Side-chain chemistry at a minibinder interface with a mixed aromatic and polar site

A protein surface that mixes aromatic rings with exposed polar groups poses two problems at once. A binder must cover the rings with nonpolar atoms, and it must replace the hydrogen bonds to water that any buried polar group gives up. Such a surface, built from strands and loops, was the site studied here on the large polyvalent protein-associated domain-containing protein from the Microgenomates group.

The target had the sequence: MAKGKRKSKFDKARDKAHRFYFNKWRGNEKTTPAFGQKIRVTRSGWNHLINPYHKRTKVEQARRFEVLPLARKLLEEAQTFQEHRKDNFGHYFAFVGYVGGRKIKVVVRSKTFHGQKFFFSVMIVL

The starting design, a helical minibinder of 66 residues, had the sequence: REEVDRAAAVLKRIARENPGDPEVARAVIATLDSILARIYKSGDIPLLHHHLRRRKEVTDLLEELA

Modelled complex:
């Protein structure tokens, strides 16, 4: 017990996901075959993932934290995306696939259609 | 646009003729993905959405036949 206080399951999942996101993934992005470019992992993407505006339960948020490494794997392996949407804020590409025995959806965002892609969200598809 | 519709029709026929065959399903999906890559590179968003609709029809058929 490094801190001398017991962490909740949610706190453990968040802290592990935070370490993965900033220490393992950000700065170590690999080319995504679907775009022929690296999908960048940024502070803004993390802030979007944890934003209380989404009003997720702790259970749902913990599940998203737990599958975050699978999102990396999906983006590194996916040959295509399956969905595209554009709004006033940019383009959104959704990758849906089975990774680690779970069906997940990863959303990637860019300002312009061919521009730099950024990790935006991950969810488990039920 | 005509090419996307023609490709989807051919792929659906192949899927129906080989129900439940995972090798055929993989080949069908690979073909759809190759078409998508070309459309993405072109930047033609209306054509992309059209292809994604056709792609969903084909993948839904593959799942139904599995």

All structures and effects on binding described here came from computational prediction, not from laboratory measurement.

At the start, the binder met the target through its second and third helices. On helix 2, D33 lay against target T80, and L36 against target T80 and F81. Binder Y40 sat among target F35, F81, F93, F113 and H114, with a hydrogen bond to target K117 and another, from its own backbone, to target H114. On helix 3, I45 touched target F113, L48 lay against target F81, H84 and F113, H49 hydrogen-bonded to target H84, and L52 rested on target Q82 and E83. In each step, a script applied a set of swaps to the best binder so far, called the reference, and the variant was compared with it.

Step 1. When D33N+Y40A+L48N was introduced, the prediction was far looser binding. The variant could not be placed reliably on the target, so only the old contacts offered an explanation. Alanine removed the binder ring that had nestled among the target's phenylalanines, and asparagine put a polar amide where L48 had covered target F81 and F113. Either loss could have been costly, but neither was separable from the other or from D33N.

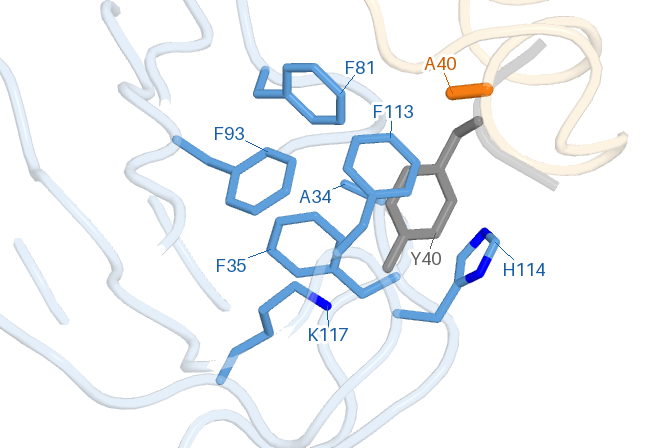
Y40A laid onto the reference pose near target F35, F81, F93 and F113, with the old side chain gray, the new one orange and target residues blue. Dashes in these pictures mark polar contacts in a single prediction; the description keeps to bonds found in a majority of the models.

Step 2. D33P+L36K+L48N, applied to the same binder, yielded a much weaker predicted partner for the target. No dependable binding geometry emerged. Proline, which lacks a backbone amide hydrogen, may have distorted helix 2 beside target T80. Lysine and asparagine meanwhile replaced both leucines that had flanked target F81, plausibly leaving that ring with less nonpolar cover.

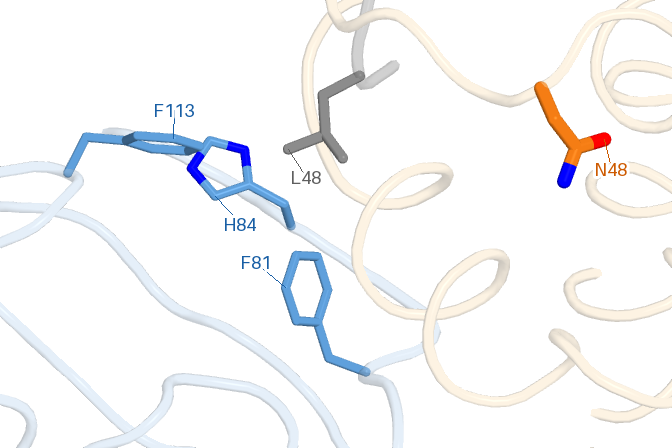
L48N superposed on the reference pose, beside target F81, H84 and F113.

Step 3. Next to the reference, the Y40R+G43A+R55Q variant was predicted to bind worse. Binder R40 still lay against target F113 and formed a hydrogen bond to the backbone of target A34, but lost the tyrosine's other contacts. In the binder's loop, A43 settled on target F113, which glycine had only grazed, while Q55 stayed as marginal as the arginine before it. Binder L52 also reached target F81. These gains apparently could not make up for replacing a broad ring with a flexible, charged chain.

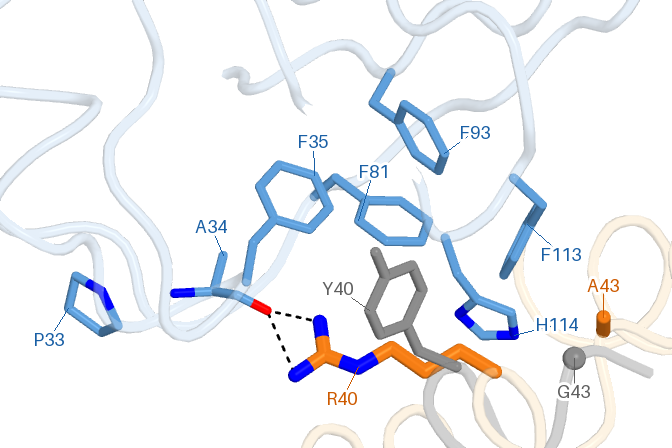
Y40R+G43A with target A34, F35, F81, F93, F113 and H114.

Step 4. With the binder carrying D33H+I45K+R55P, its computed affinity fell sharply. The complex was too uncertain for new contacts to be read. Proline within helix 3 probably disturbed the helix that presented L48 and L52, and lysine brought a charge to where I45 had met target F113. The share due to the bulkier histidine beside target T80 remained unknown.

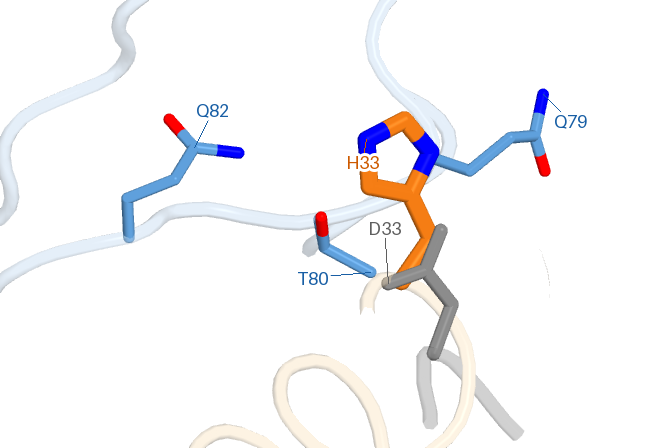
D33H placed on the reference pose, near target Q79, T80 and Q82.

Step 5. Y40L+H49S+L52Q was worth a look, because it severely impaired modelled binding. The variant found no well-defined position on the target. Leucine kept binder position 40 hydrophobic, but lacked the tyrosine's flat face and its hydroxyl for bonding to target K117. Serine was probably too short to replace H49 against target H84, and glutamine made the binder's contact with target Q82 and E83 polar.

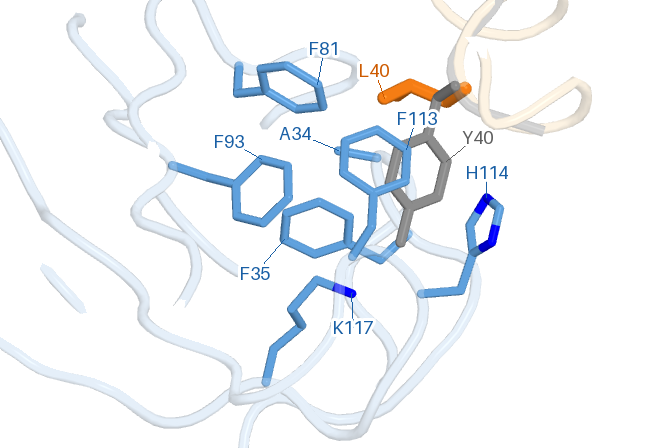
Y40L overlaid on the reference pose, among target F35, F81, F93, F113 and K117.

Step 6. Introducing L48D+H49R led to far looser predicted binding. No credible arrangement of the two chains resulted, although binder Y40 was intact. Aspartate in place of L48 would have required burying a charge against target F81 and F113, which is generally expensive. Arginine may also have fitted target H84 less well than the histidine it replaced.

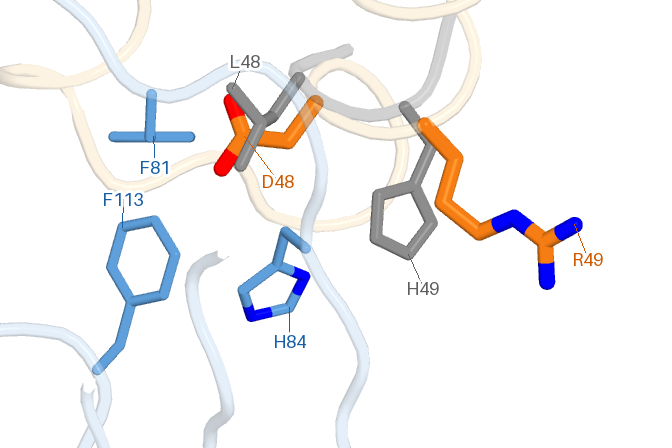
L48D+H49R laid onto the reference pose, with target F81, H84 and F113.

Step 7. Applied to the reference, D33T+Y40L+I45L yielded a binder expected to be far weaker. Its placement on the target was unresolved. Both leucines preserved nonpolar character near target F113, which suggested that this region needed a particular shape as well as hydrophobicity. Threonine, a poor helix former, could also have contributed at the binder position facing target T80.

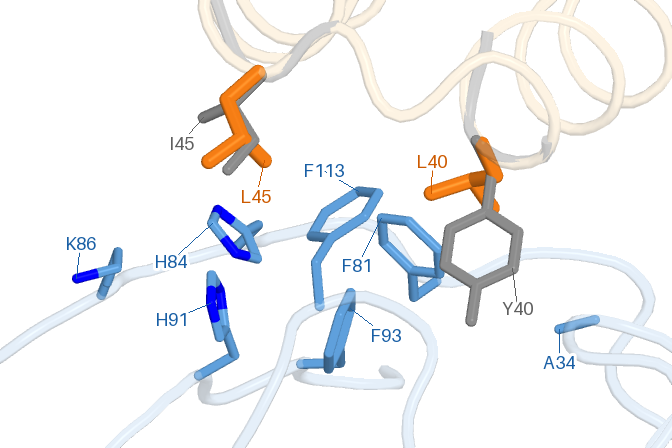
Y40L+I45L superposed on the reference pose, near target F81, H84, F93 and F113.

Step 8. Compared with the reference, the L36F+Y40G+R55H variant bound far worse in the prediction. There was no trustworthy complex to inspect. Glycine removed the binder's most extensively engaged side chain and probably loosened helix 2. A new ring one turn away, where L36 had met target T80 and F81, did not rescue the variant, nor did histidine at the binder's peripheral position 55.

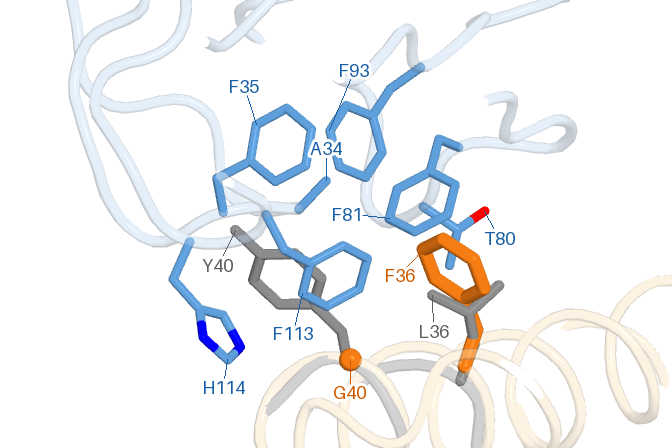
L36F+Y40G placed on the reference pose, with target F35, T80, F81, F93 and F113.

Step 9. When the binder carried K41A+L48N+L52D, its predicted affinity dropped steeply. No reliable binding mode was found. Binder K41 had only brushed target H114, so the likelier cause was the loss of the helix 3 leucines that had covered target F81 through H84. The new aspartate might also have been repelled by target E83. The starting design remained the reference.

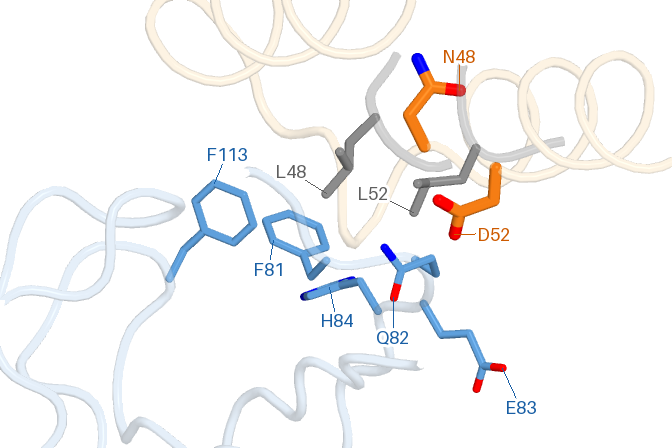
L48N+L52D overlaid on the reference pose, beside target F81, Q82, E83, H84 and F113.

Step 10. D33N+L36N+H51F merited attention, because it improved predicted binding. Where leucine had offered only packing, binder N36 hydrogen-bonded to target T80 and to the backbone of target F81. An amide can both donate and accept hydrogen bonds, which plausibly suited this loop. Binder N33 lay against target Q79 as well as T80, and binder L52 gained contact with target F81. The new F51 made no lasting contact with the target, though an indirect role could not be excluded. All three swaps passed into the new reference.

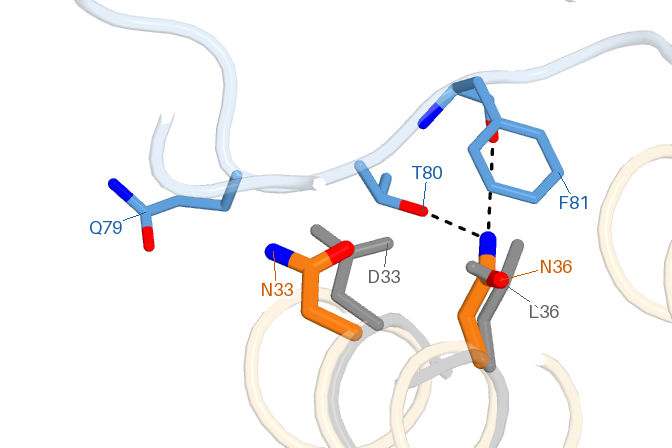
D33N+L36N beside target Q79, T80 and F81.

Step 11. Once N36G+I45E+H49D was introduced, modelled binding became looser. Glycine gave up the hydrogen bonds to target T80 and F81. Binder E45 kept its contact with target F113 and added a salt bridge to target K86, while binder D49 still hydrogen-bonded to target H84 but no longer packed against it. The new ion pair seemingly did not repay these losses, and the swaps were discarded.

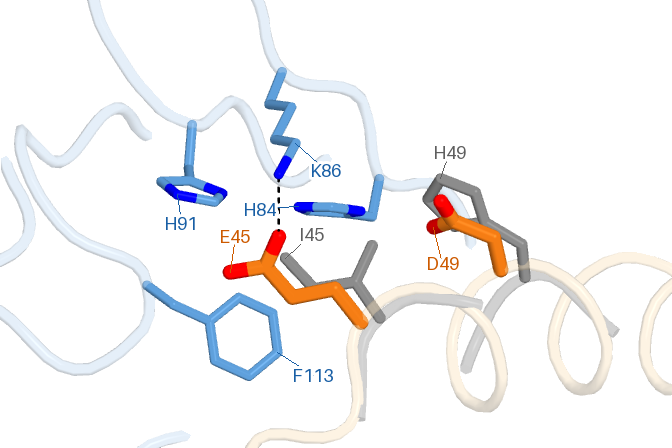
I45E+H49D with target H84, K86, H91 and F113.

Step 12. V10A+A37N+R55Y, applied to the reference, yielded a tighter predicted binder. Binder A37 had made no persistent contact, but asparagine there hydrogen-bonded to the backbone of target Q79 and to target T80, extending the row of amides on helix 2. On helix 3, Y55 lay against target T80 and Q82 and hydrogen-bonded to the latter, where arginine had only skimmed both. Binder position 10, on helix 1, stayed out of the interface. Either new set of contacts might have explained the gain, and all three swaps were carried forward.

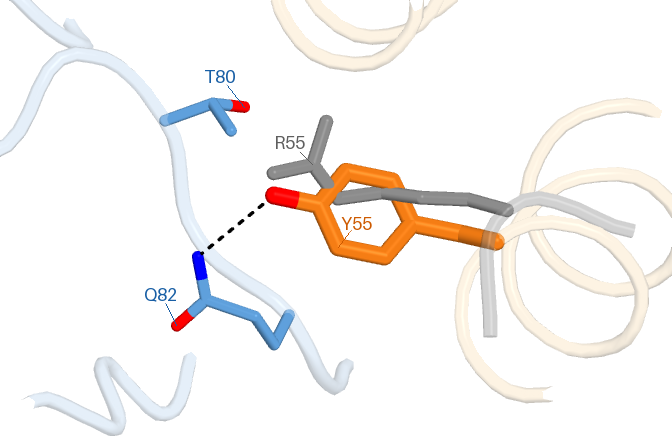
R55Y beside target T80 and Q82.

Step 13. Next to this reference, the N36L+R38S variant was computed to bind worse. The restored leucine packed against target T80 and F81 but could not form the asparagine's hydrogen bonds. Binder N37 also lost its bond to the backbone of target Q79, and binder Y55 its packing on target Q82. Neither residue at binder position 38 engaged the target, so the missing amide was the likelier cause, although it was not tested alone. The reference was kept.

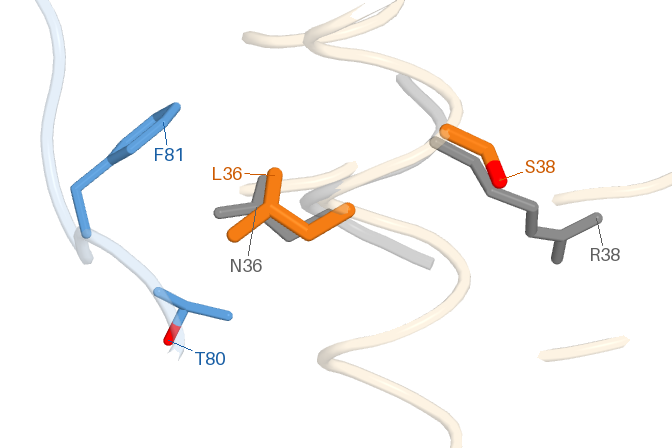
N36L+R38S with target T80 and F81.

Step 14. With Y40L+L52V in the binder, expected affinity fell a long way. The variant could not be positioned with any certainty, even with the asparagines of helix 2 in place. In the reference, Y40 had filled the target's aromatic cluster and also hydrogen-bonded to the backbone of target F113, and leucine presumably could not do the same work. Valine, shorter and less suited to a helix than L52, may have added to the loss at target F81, Q82 and E83.

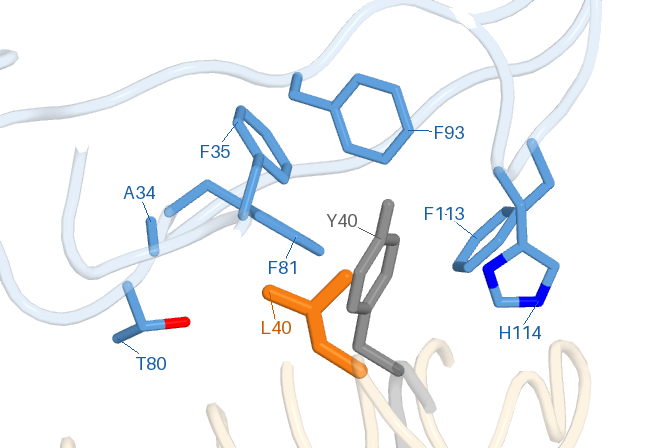
Y40L among target F35, F81, F93, F113 and H114.

Step 15. N36Q+Y55F deserved a look, because it left predicted binding about the same. Binder Q36 kept the hydrogen bond to the backbone of target F81 but only packed against target T80, to which binder N33 now hydrogen-bonded. Binder F55 lost the tyrosine's hold on target Q82 and scarcely reached target T80. Elsewhere in the binder, N37 lost its bond to target Q79 and I45 gained contact with target H84. Either the gains offset the losses or the lost contacts mattered little. The reference was unchanged.

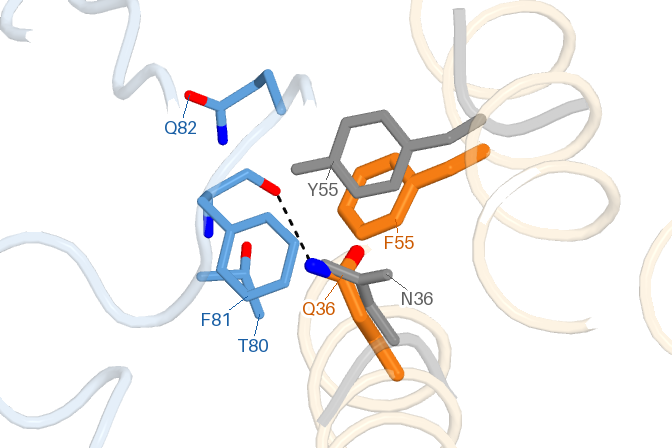
N36Q+Y55F near target T80, F81 and Q82.

Step 16. When R1M+E64R was introduced, the prediction was tighter binding. Neither position, one at the binder's N-terminus and the other near the end of helix 3, held a stable contact with the target before or after. Binder E63, however, gained a salt bridge with target K103. Reversing the neighbouring charge might have helped to orient that glutamate, but the contacts did not establish the cause. Both swaps were retained.

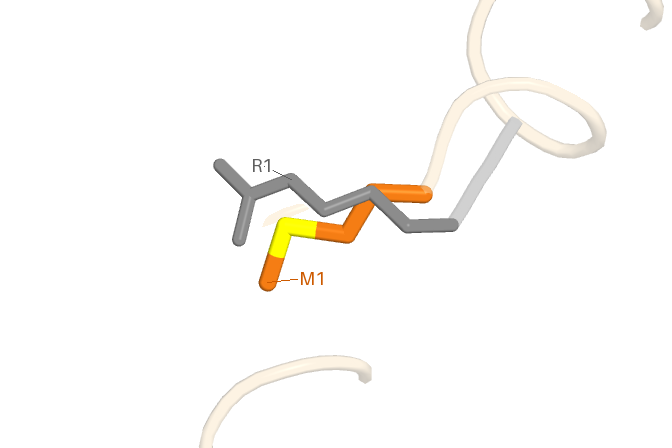
R1M, with no target residue close enough to be drawn.

The design from step 16 was the best overall and was predicted to bind far better than the start, with a confidently modelled interface. It carried R1M+V10A+D33N+L36N+A37N+H51F+R55Y+E64R and had the sequence: MEEVDRAAAALKRIARENPGDPEVARAVIATLNSINNRIYKSGDIPLLHHFLRRYKEVTDLLERLA

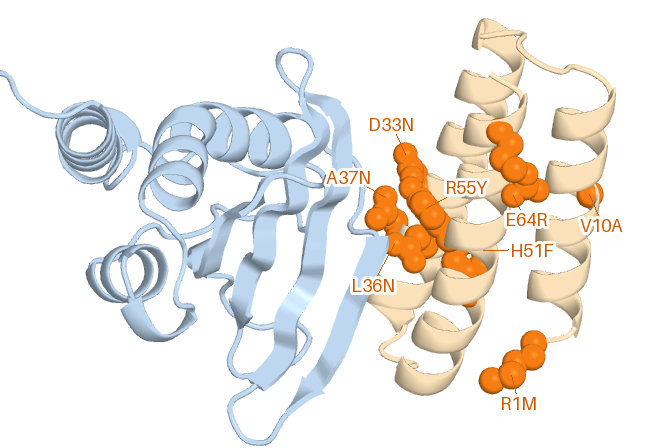
The whole final complex, with the target pale blue, the binder pale orange and the side chains that differ from the start as orange spheres.

Taken together, the predictions favored a nonpolar centre bordered by neutral hydrogen-bonding groups. At the centre, they favored tyrosine at binder position 40, reaching among target F35, F81, F93 and F113, and leucine at binder position 48, over target F81, H84 and F113. Binder I45, H49 and L52 supported this pair. Every variant altered at these positions was predicted to bind worse, although none isolated a single swap.

Along the target's loop from Q79 to F81, the predictions favored amides at binder positions 33, 36 and 37. The evidence was strongest at 36, where glutamine also appeared acceptable. An aromatic residue at binder position 55 and a salt bridge from binder E63 to target K103 accompanied further gains, though the hydroxyl of Y55 seemed dispensable. The predictions argued against smaller or nonaromatic residues at binder position 40, polar or charged replacements for the leucines at 48 and 52, and proline or glycine within the contacting helices.